Designing an antibody Fv against a DUF427 domain-containing protein

This site on a DUF427 domain-containing protein posed a mixed chemical problem: tyrosine, tryptophan and proline rings lay among acidic and amide side chains, so an antibody had to cover nonpolar surface while accommodating polar groups. All structures and outcomes here were computed, and none was tested experimentally.

Target: MPIARATIDDIVLAESPTWETVEGNVYFPPTAIQDKSLFVPTDLSTYCPWKGDAAYYSVVIGEKTIPNAAWYYPKPYDAASNIKDHVAFYTNKVNVSVEE

Starting Fv: VH: QVQLVQSGAEVKKPGSSVKVSCKASGGTFTRYFIHWVRQAPGQGLEWIGRIDPRNGDTNYNQKFKGRATITADKSTSTAYMELSSLRSEDTAVYYCARLLYGPGPDDAYWGQGTLVTVSS VL: QIQLTQSPSSLSASVGDRVTITCSASSSISHVYWYQQKPGKAPKAWIYYTDNLQSGVPSRFSGSGSGTDYTLTISSLQPEDFATYYCQQYSRYSSTFGGGTKVEIK

Predicted structure:
Amino acid sequence: MPIARATIDDIVLAESPTWETVEGNVYFPPTAIQDKSLFVPTDLSTYCPWKGDAAYYSVVIGEKTIPNAAWYYPKPYDAASNIKDHVAFYTNKVNVSVEE
Amino acid sequence: QVQLVQSGAEVKKPGSSVKVSCKASGGTFTRYFIHWVRQAPGQGLEWIGRIDPRNGDTNYNQKFKGRATITADKSTSTAYMELSSLRSEDTAVYYCARLLYGPGPDDAYWGQGTLVTVSS
Amino acid sequence: QIQLTQSPSSLSASVGDRVTITCSASSSISHVYWYQQKPGKAPKAWIYYTDNLQSGVPSRFSGSGSGTDYTLTISSLQPEDFATYYCQQYSRYSSTFGGGTKVEIK
């Protein structure tokens, strides 16, 4: 059974046998987040015409902070309702894989 | 894949108007803003404005407000840009485009460009 | 109203040189996008969200920056990199382009 996983330096940020793929990004359901204390909300917002306003987390591991490393849509438009509150990661900052 | 095809080149006299069309195919027309960008000979890119084809909402570069009108027809998946009171300085290649947005990654798509020449 | 100022407006460099292009915003922004344009052609998406390469963009290209100051760097210039590069800022209301930087090969 395939499992999607997001990691930094062997620390698992998210893991789930279920996810959405939208525009090449893996969107992890909110229940896939392993340790919410590592995810710090920021004031950053970006706009997608069909998904709506994205909100952001920085990822904090020990003294290391990866600014605005993840995004999610708290109030998506209808066309993106399937990824409401799902978390996606920038893959140049976080390793994202799907394993059998 | 997404393709934007524009109407052909135009030669116009000062004081007249031009209306350029941009037909989209290969995607969902109402999901993305259609932008209009021009480039005068030897010059950089200049944003004119954009439309949300879903609801017709528009925003314009202040420089063109009052002269530019951007519209969209969902039934034909076509956007239009009309520029009035033309001057020689409006001679440029006019592009429609779906620009980069948000977190990414999706690609940008540009029409082939429409040369508008304003001369007496 | 965000203004993007690119520098230099043009440059000449040799194959193998490290080239750095800057994009400065009139006030703090969170990210920029970069486009490459060859003569007679429409621009192409090149770098999205400051530092992510579009598919097919060679690894010698990189982006960086935050706040008001952003850069595009070519670590070892190649002949096919002759082009004009534009930075862009995007919002739900508008888009703003920098003035462009023309890169010429000596």

Numbering runs sequentially along each chain. Antibody residues are marked heavy or light, and all others belong to the target. In the starting model, CDR-H1 lay against Tyr47, Pro49 and Trp50, CDR-H3 reached Glu23, Asn25 and Trp71, and CDR-L2 met Tyr56, Tyr90 and Asn92. Each design was built from, and compared with, the best so far, called the working design.

1. With heavy P105K, the antibody was predicted to hold the target more firmly. The CDR-H3 proline had rested on Asn25; the lysine lay against Gly24 and hydrogen-bonded to Asn25 through its backbone. Releasing the proline ring may have let the main chain settle better. This became the working design.

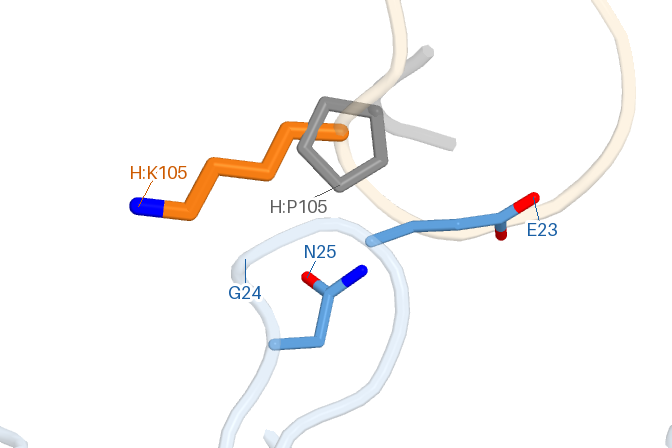
Heavy P105K beside Glu23, Gly24 and Asn25, with the old side chain gray, the new one orange and target residues blue. Dashes in these pictures mark polar contacts in a single prediction; the text follows the consensus of the predictions, so the two can differ.

2. As a variant of the working design, heavy K105Y was a weaker predicted binder. Tyrosine only grazed Glu23 and Asn25, giving up the Gly24 contact and the backbone hydrogen bond. Its rigid ring probably fitted less easily than the flexible lysine, which stayed.

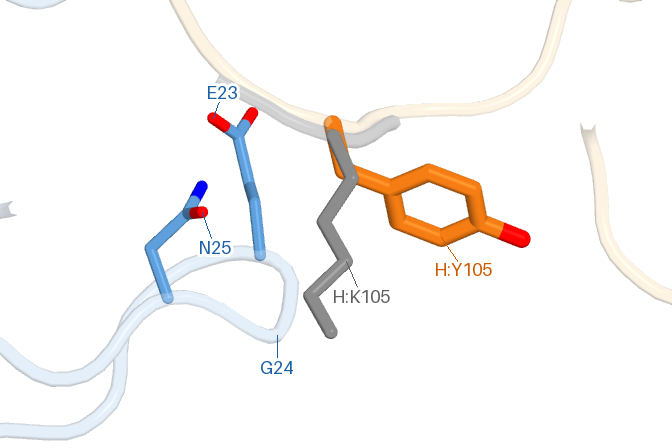
Heavy K105Y with Glu23, Gly24 and Asn25.

3. When introduced, heavy R31N+Y101D impaired predicted binding. In CDR-H1, asparagine lay on Trp50 as arginine had. In CDR-H3, aspartate kept the tyrosine's contact with Pro49 but lost Cys48 and the hydrogen bond to Glu23. The pose shifted, bringing heavy Arg54 to Pro49 and Tyr77 while heavy Tyr32 let go of Glu23 and Trp50. Neither mutation could be blamed alone, and both were dropped.

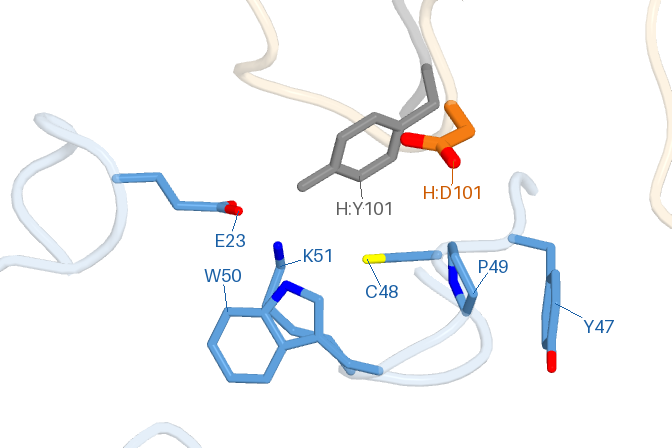
Heavy Y101D with Glu23, Cys48, Pro49 and Trp50.

4. Under heavy D106P, computed binding was worse. The CDR-H3 aspartate had sat against Glu23 despite their like charges, whereas proline made no lasting contact. Some packing appeared elsewhere, but hydrogen bonds from heavy Tyr101 to Glu23 and light Asp51 to Asn92 were lost. Constraining the loop perhaps cost more than relieving the repulsion gained.

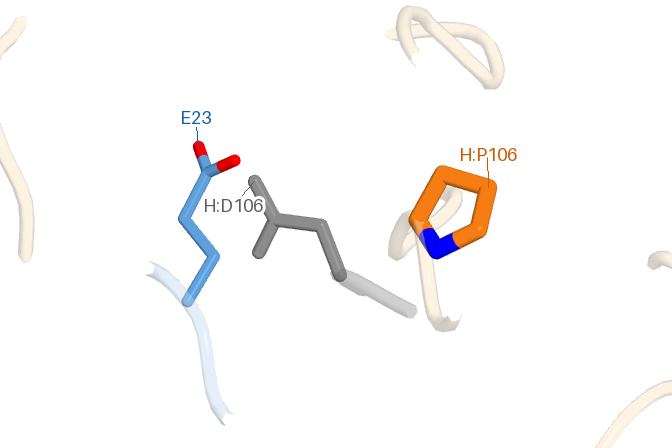
Heavy D106P beside Glu23.

5. Grafting light R92E onto the working design loosened its modelled grip. The CDR-L3 arginine had leaned on Tyr47 and formed a salt bridge with Asp53. Glutamate did neither, presumably being shorter and repelled by Asp53, so arginine stayed.

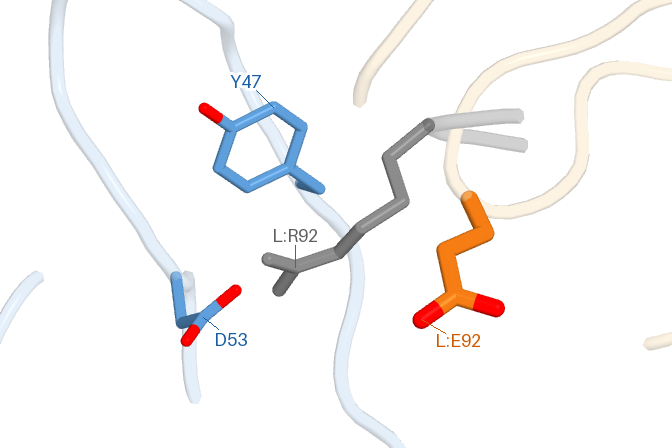
Light R92E with Tyr47 and Asp53.

6. With heavy G104W + light D51N, the antibody was predicted to hold the target far less firmly. The CDR-H3 glycine had just brushed Asn25 and Trp71, and the CDR-L2 aspartate had hydrogen-bonded to Asn92. No reliable pose emerged, so crowding by tryptophan was only a suspicion.

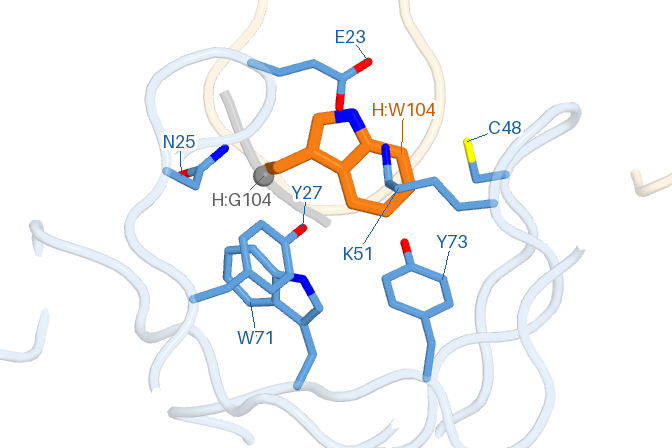
Heavy G104W with Asn25, Trp71 and Tyr73.

7. On its own, light D51N made a weaker predicted binder. Asparagine preserved the aspartate's backbone and side-chain hydrogen bonds to Asn92, although heavy Lys105 lost its bond to Asn25. The local contacts did not explain the decline; losing negative charge near Lys93 may have mattered.

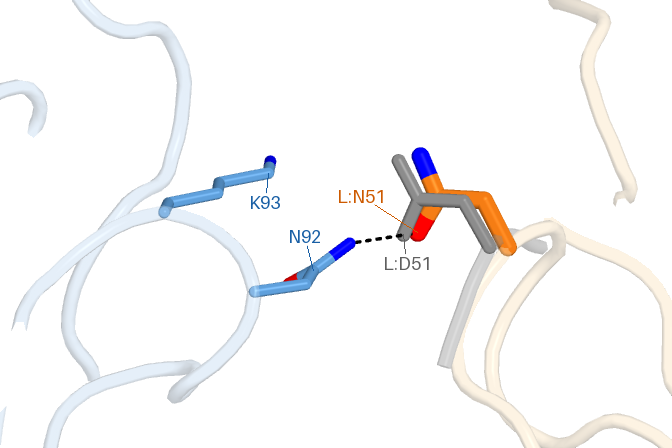
Light D51N with Asn92 and Lys93.

8. Introducing heavy G104Y greatly impaired predicted binding. Tyrosine packed against Trp71, which glycine had scarcely reached, so the contacts offered no explanation. Taken with the tryptophan design, this suggested that the loop needed glycine's small size or backbone freedom.

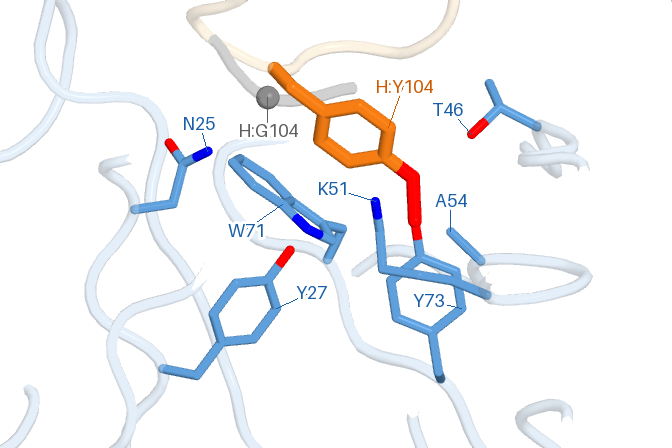
Heavy G104Y with Asn25, Trp71 and Tyr73.

9. Under heavy Y32I, modelled binding was worse. The CDR-H1 tyrosine had packed against Trp50 and hydrogen-bonded to it and Glu23; isoleucine found no stable partner. Heavy Tyr101 also lost its bond to Glu23. New links from heavy Arg98 to Glu23 and heavy Arg54 to Pro49 apparently did not compensate in this setting.

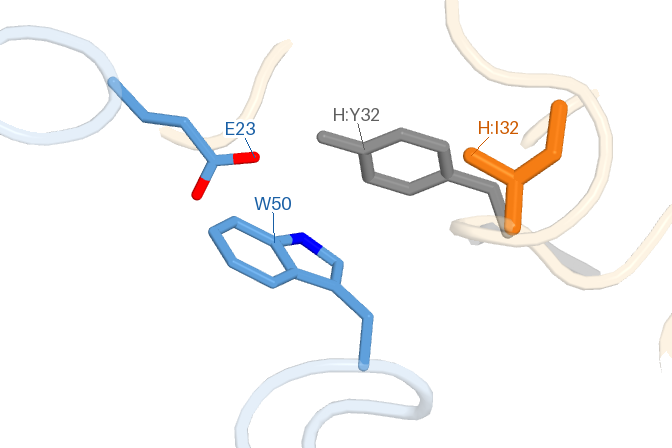
Heavy Y32I with Glu23 and Trp50.

10. Placing heavy Y101L in the working design loosened its predicted grip. Leucine still touched Pro49, but lost Cys48 and had no hydroxyl for Glu23. Heavy Gly102 gained a main-chain bond to Tyr47 while heavy Pro103 lost its own to target Tyr90, hinting at an unhelpful rearrangement of the loop.

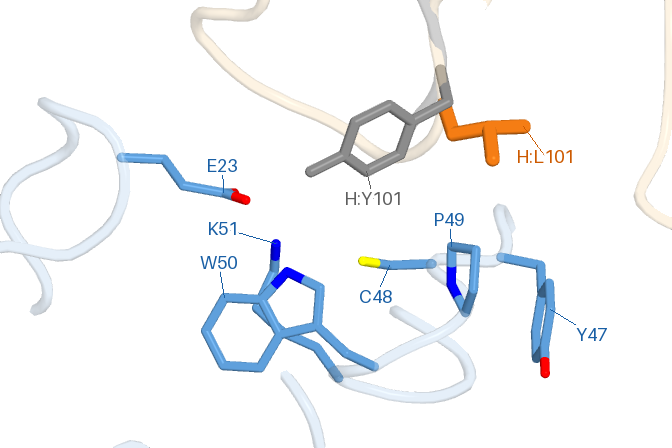
Heavy Y101L with Glu23, Cys48 and Pro49.

11. With heavy P103W, the antibody was expected to hold the target much less firmly. This CDR-H3 proline had nestled against Tyr56 and Trp71, its backbone hydrogen-bonded to target Tyr90. The variant could not be placed with confidence; an indole was probably too large for that space.

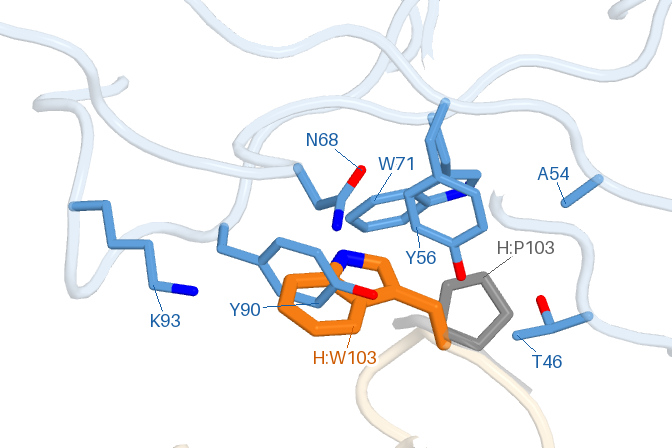
Heavy P103W laid onto the earlier design's pose, with Tyr56, Trp71 and Tyr90.

12. The heavy P103Y variant was a far weaker predicted binder. Again no trustworthy pose replaced the proline's fit against Tyr56 and Trp71. Both aromatic substitutions pointed to a need for proline's compactness, its backbone constraint, or both.

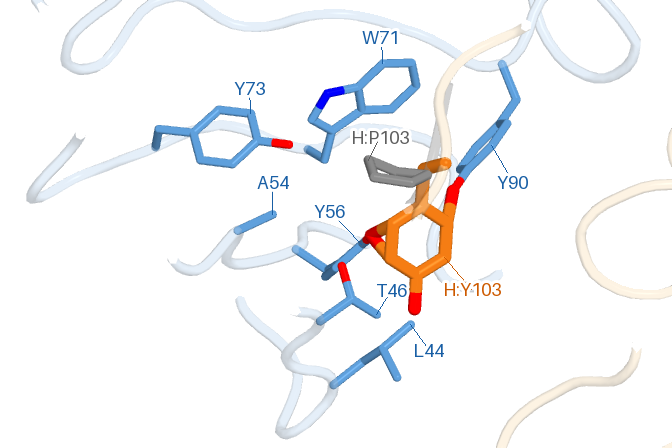
Heavy P103Y with Tyr56, Trp71 and Tyr90.

13. When introduced, light Y49F improved predicted binding. In the working design this CDR-L2 tyrosine had packed only against target Tyr90, while phenylalanine also reached Leu44 and Tyr56. Shedding the hydroxyl plausibly let the ring sit more snugly on this largely nonpolar patch. The mutation joined heavy P105K in the working design.

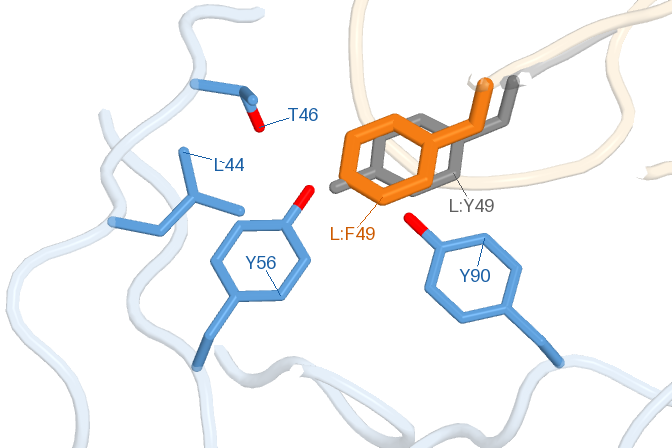
Light Y49F with Leu44, Thr46, Tyr56 and Tyr90.

14. Under heavy Y32G+Y101D, computed binding was better. Glycine merely skimmed Pro49 and Trp50, aspartate retained only Pro49, and the tyrosines' hydrogen bonds were gone. However, light Phe49 gained Thr46, and light Tyr90 in CDR-L3 hydrogen-bonded to the Tyr47 backbone. Earlier designs replacing just one of these tyrosines had fared worse, so trimming both may have let the light chain seat better. Neither mutation was tested alone, and they were carried forward together.

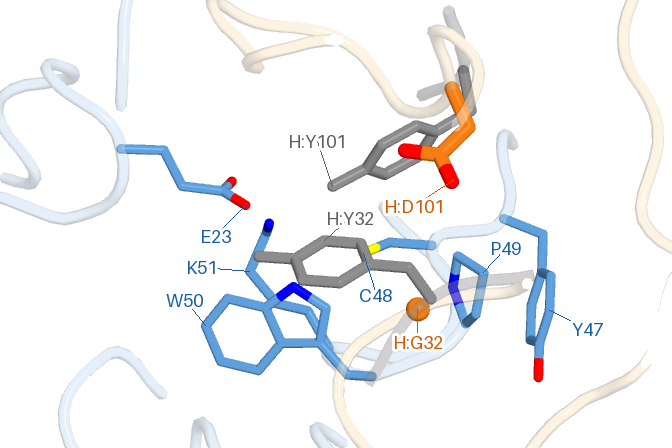
Heavy Y32G+Y101D with Glu23, Tyr47, Pro49 and Trp50.

15. Grafting heavy R31N + light Y90F onto the working design sharply loosened its modelled grip. Asparagine kept the Trp50 contact, but phenylalanine could not bond to the Tyr47 backbone and disengaged. Heavy Pro103 lost its bond to target Tyr90, and light Phe49 left Thr46. The missing hydroxyl was a plausible cause, though heavy R31N had also featured in an earlier weaker design. Neither was kept.

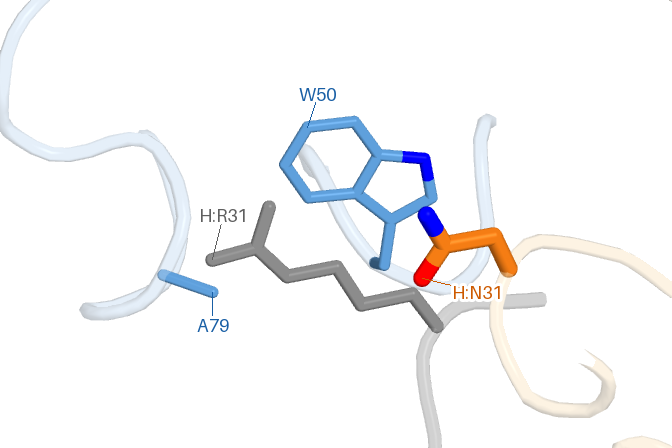
Heavy R31N with Trp50 and Ala79.

16. With heavy K105N + light D51T, the antibody was predicted to hold the target less firmly. Asparagine kept the backbone bond to Asn25 and added hydrogen bonds to Asn25, Thr91 and the Phe89 backbone. Threonine, however, lost the aspartate's side-chain bond to Asn92 and the salt bridge it had by then formed with Lys93, while heavy Pro103 lost Tyr56 and target Tyr90. These losses may have outweighed the gains, but the mutations were not separated, and both were dropped.

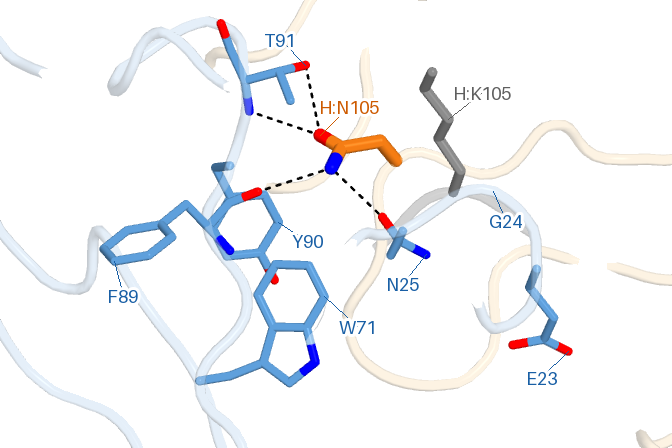
Heavy K105N with Asn25, Phe89 and Thr91.

The best overall was design 14, carrying heavy Y32G+Y101D+P105K and light Y49F. Its interface was confidently modelled, and its predicted binding was far better than at the start.

Final Fv: VH: QVQLVQSGAEVKKPGSSVKVSCKASGGTFTRGFIHWVRQAPGQGLEWIGRIDPRNGDTNYNQKFKGRATITADKSTSTAYMELSSLRSEDTAVYYCARLLDGPGKDDAYWGQGTLVTVSS VL: QIQLTQSPSSLSASVGDRVTITCSASSSISHVYWYQQKPGKAPKAWIYFTDNLQSGVPSRFSGSGSGTDYTLTISSLQPEDFATYYCQQYSRYSSTFGGGTKVEIK

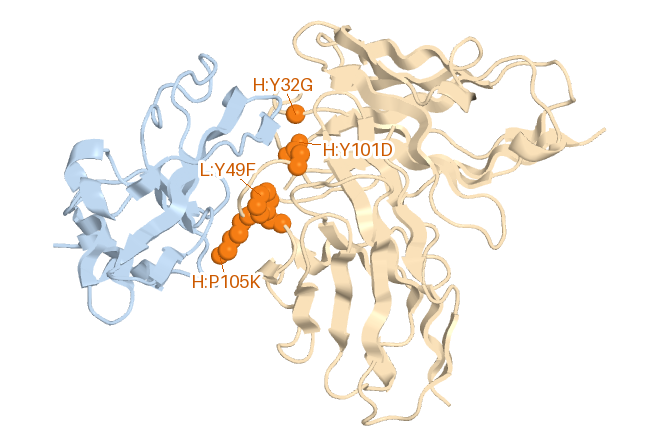
The final complex, with the target pale blue, the antibody pale orange and side chains that differ from the start as orange spheres.

The predictions favored a compact CDR-H3, with heavy Pro103 against Tyr56 and Trp71, glycine at heavy 104, and heavy Lys105 offering its backbone to Asn25. In the light chain they favored a nonpolar ring at 49, an acid at 51 facing Asn92 and Lys93, a base at 92 facing Asp53, and probably a tyrosine hydroxyl at 90 for the Tyr47 backbone. Heavy Arg31 and heavy Phe33 covered Trp50, Tyr47 and Pro49, while glycine at heavy 32 and aspartate at heavy 101 were favored as a pair. The predictions argued against aromatic bulk at heavy 103 to 105, proline at heavy 106, and removing or reversing those light-chain charges.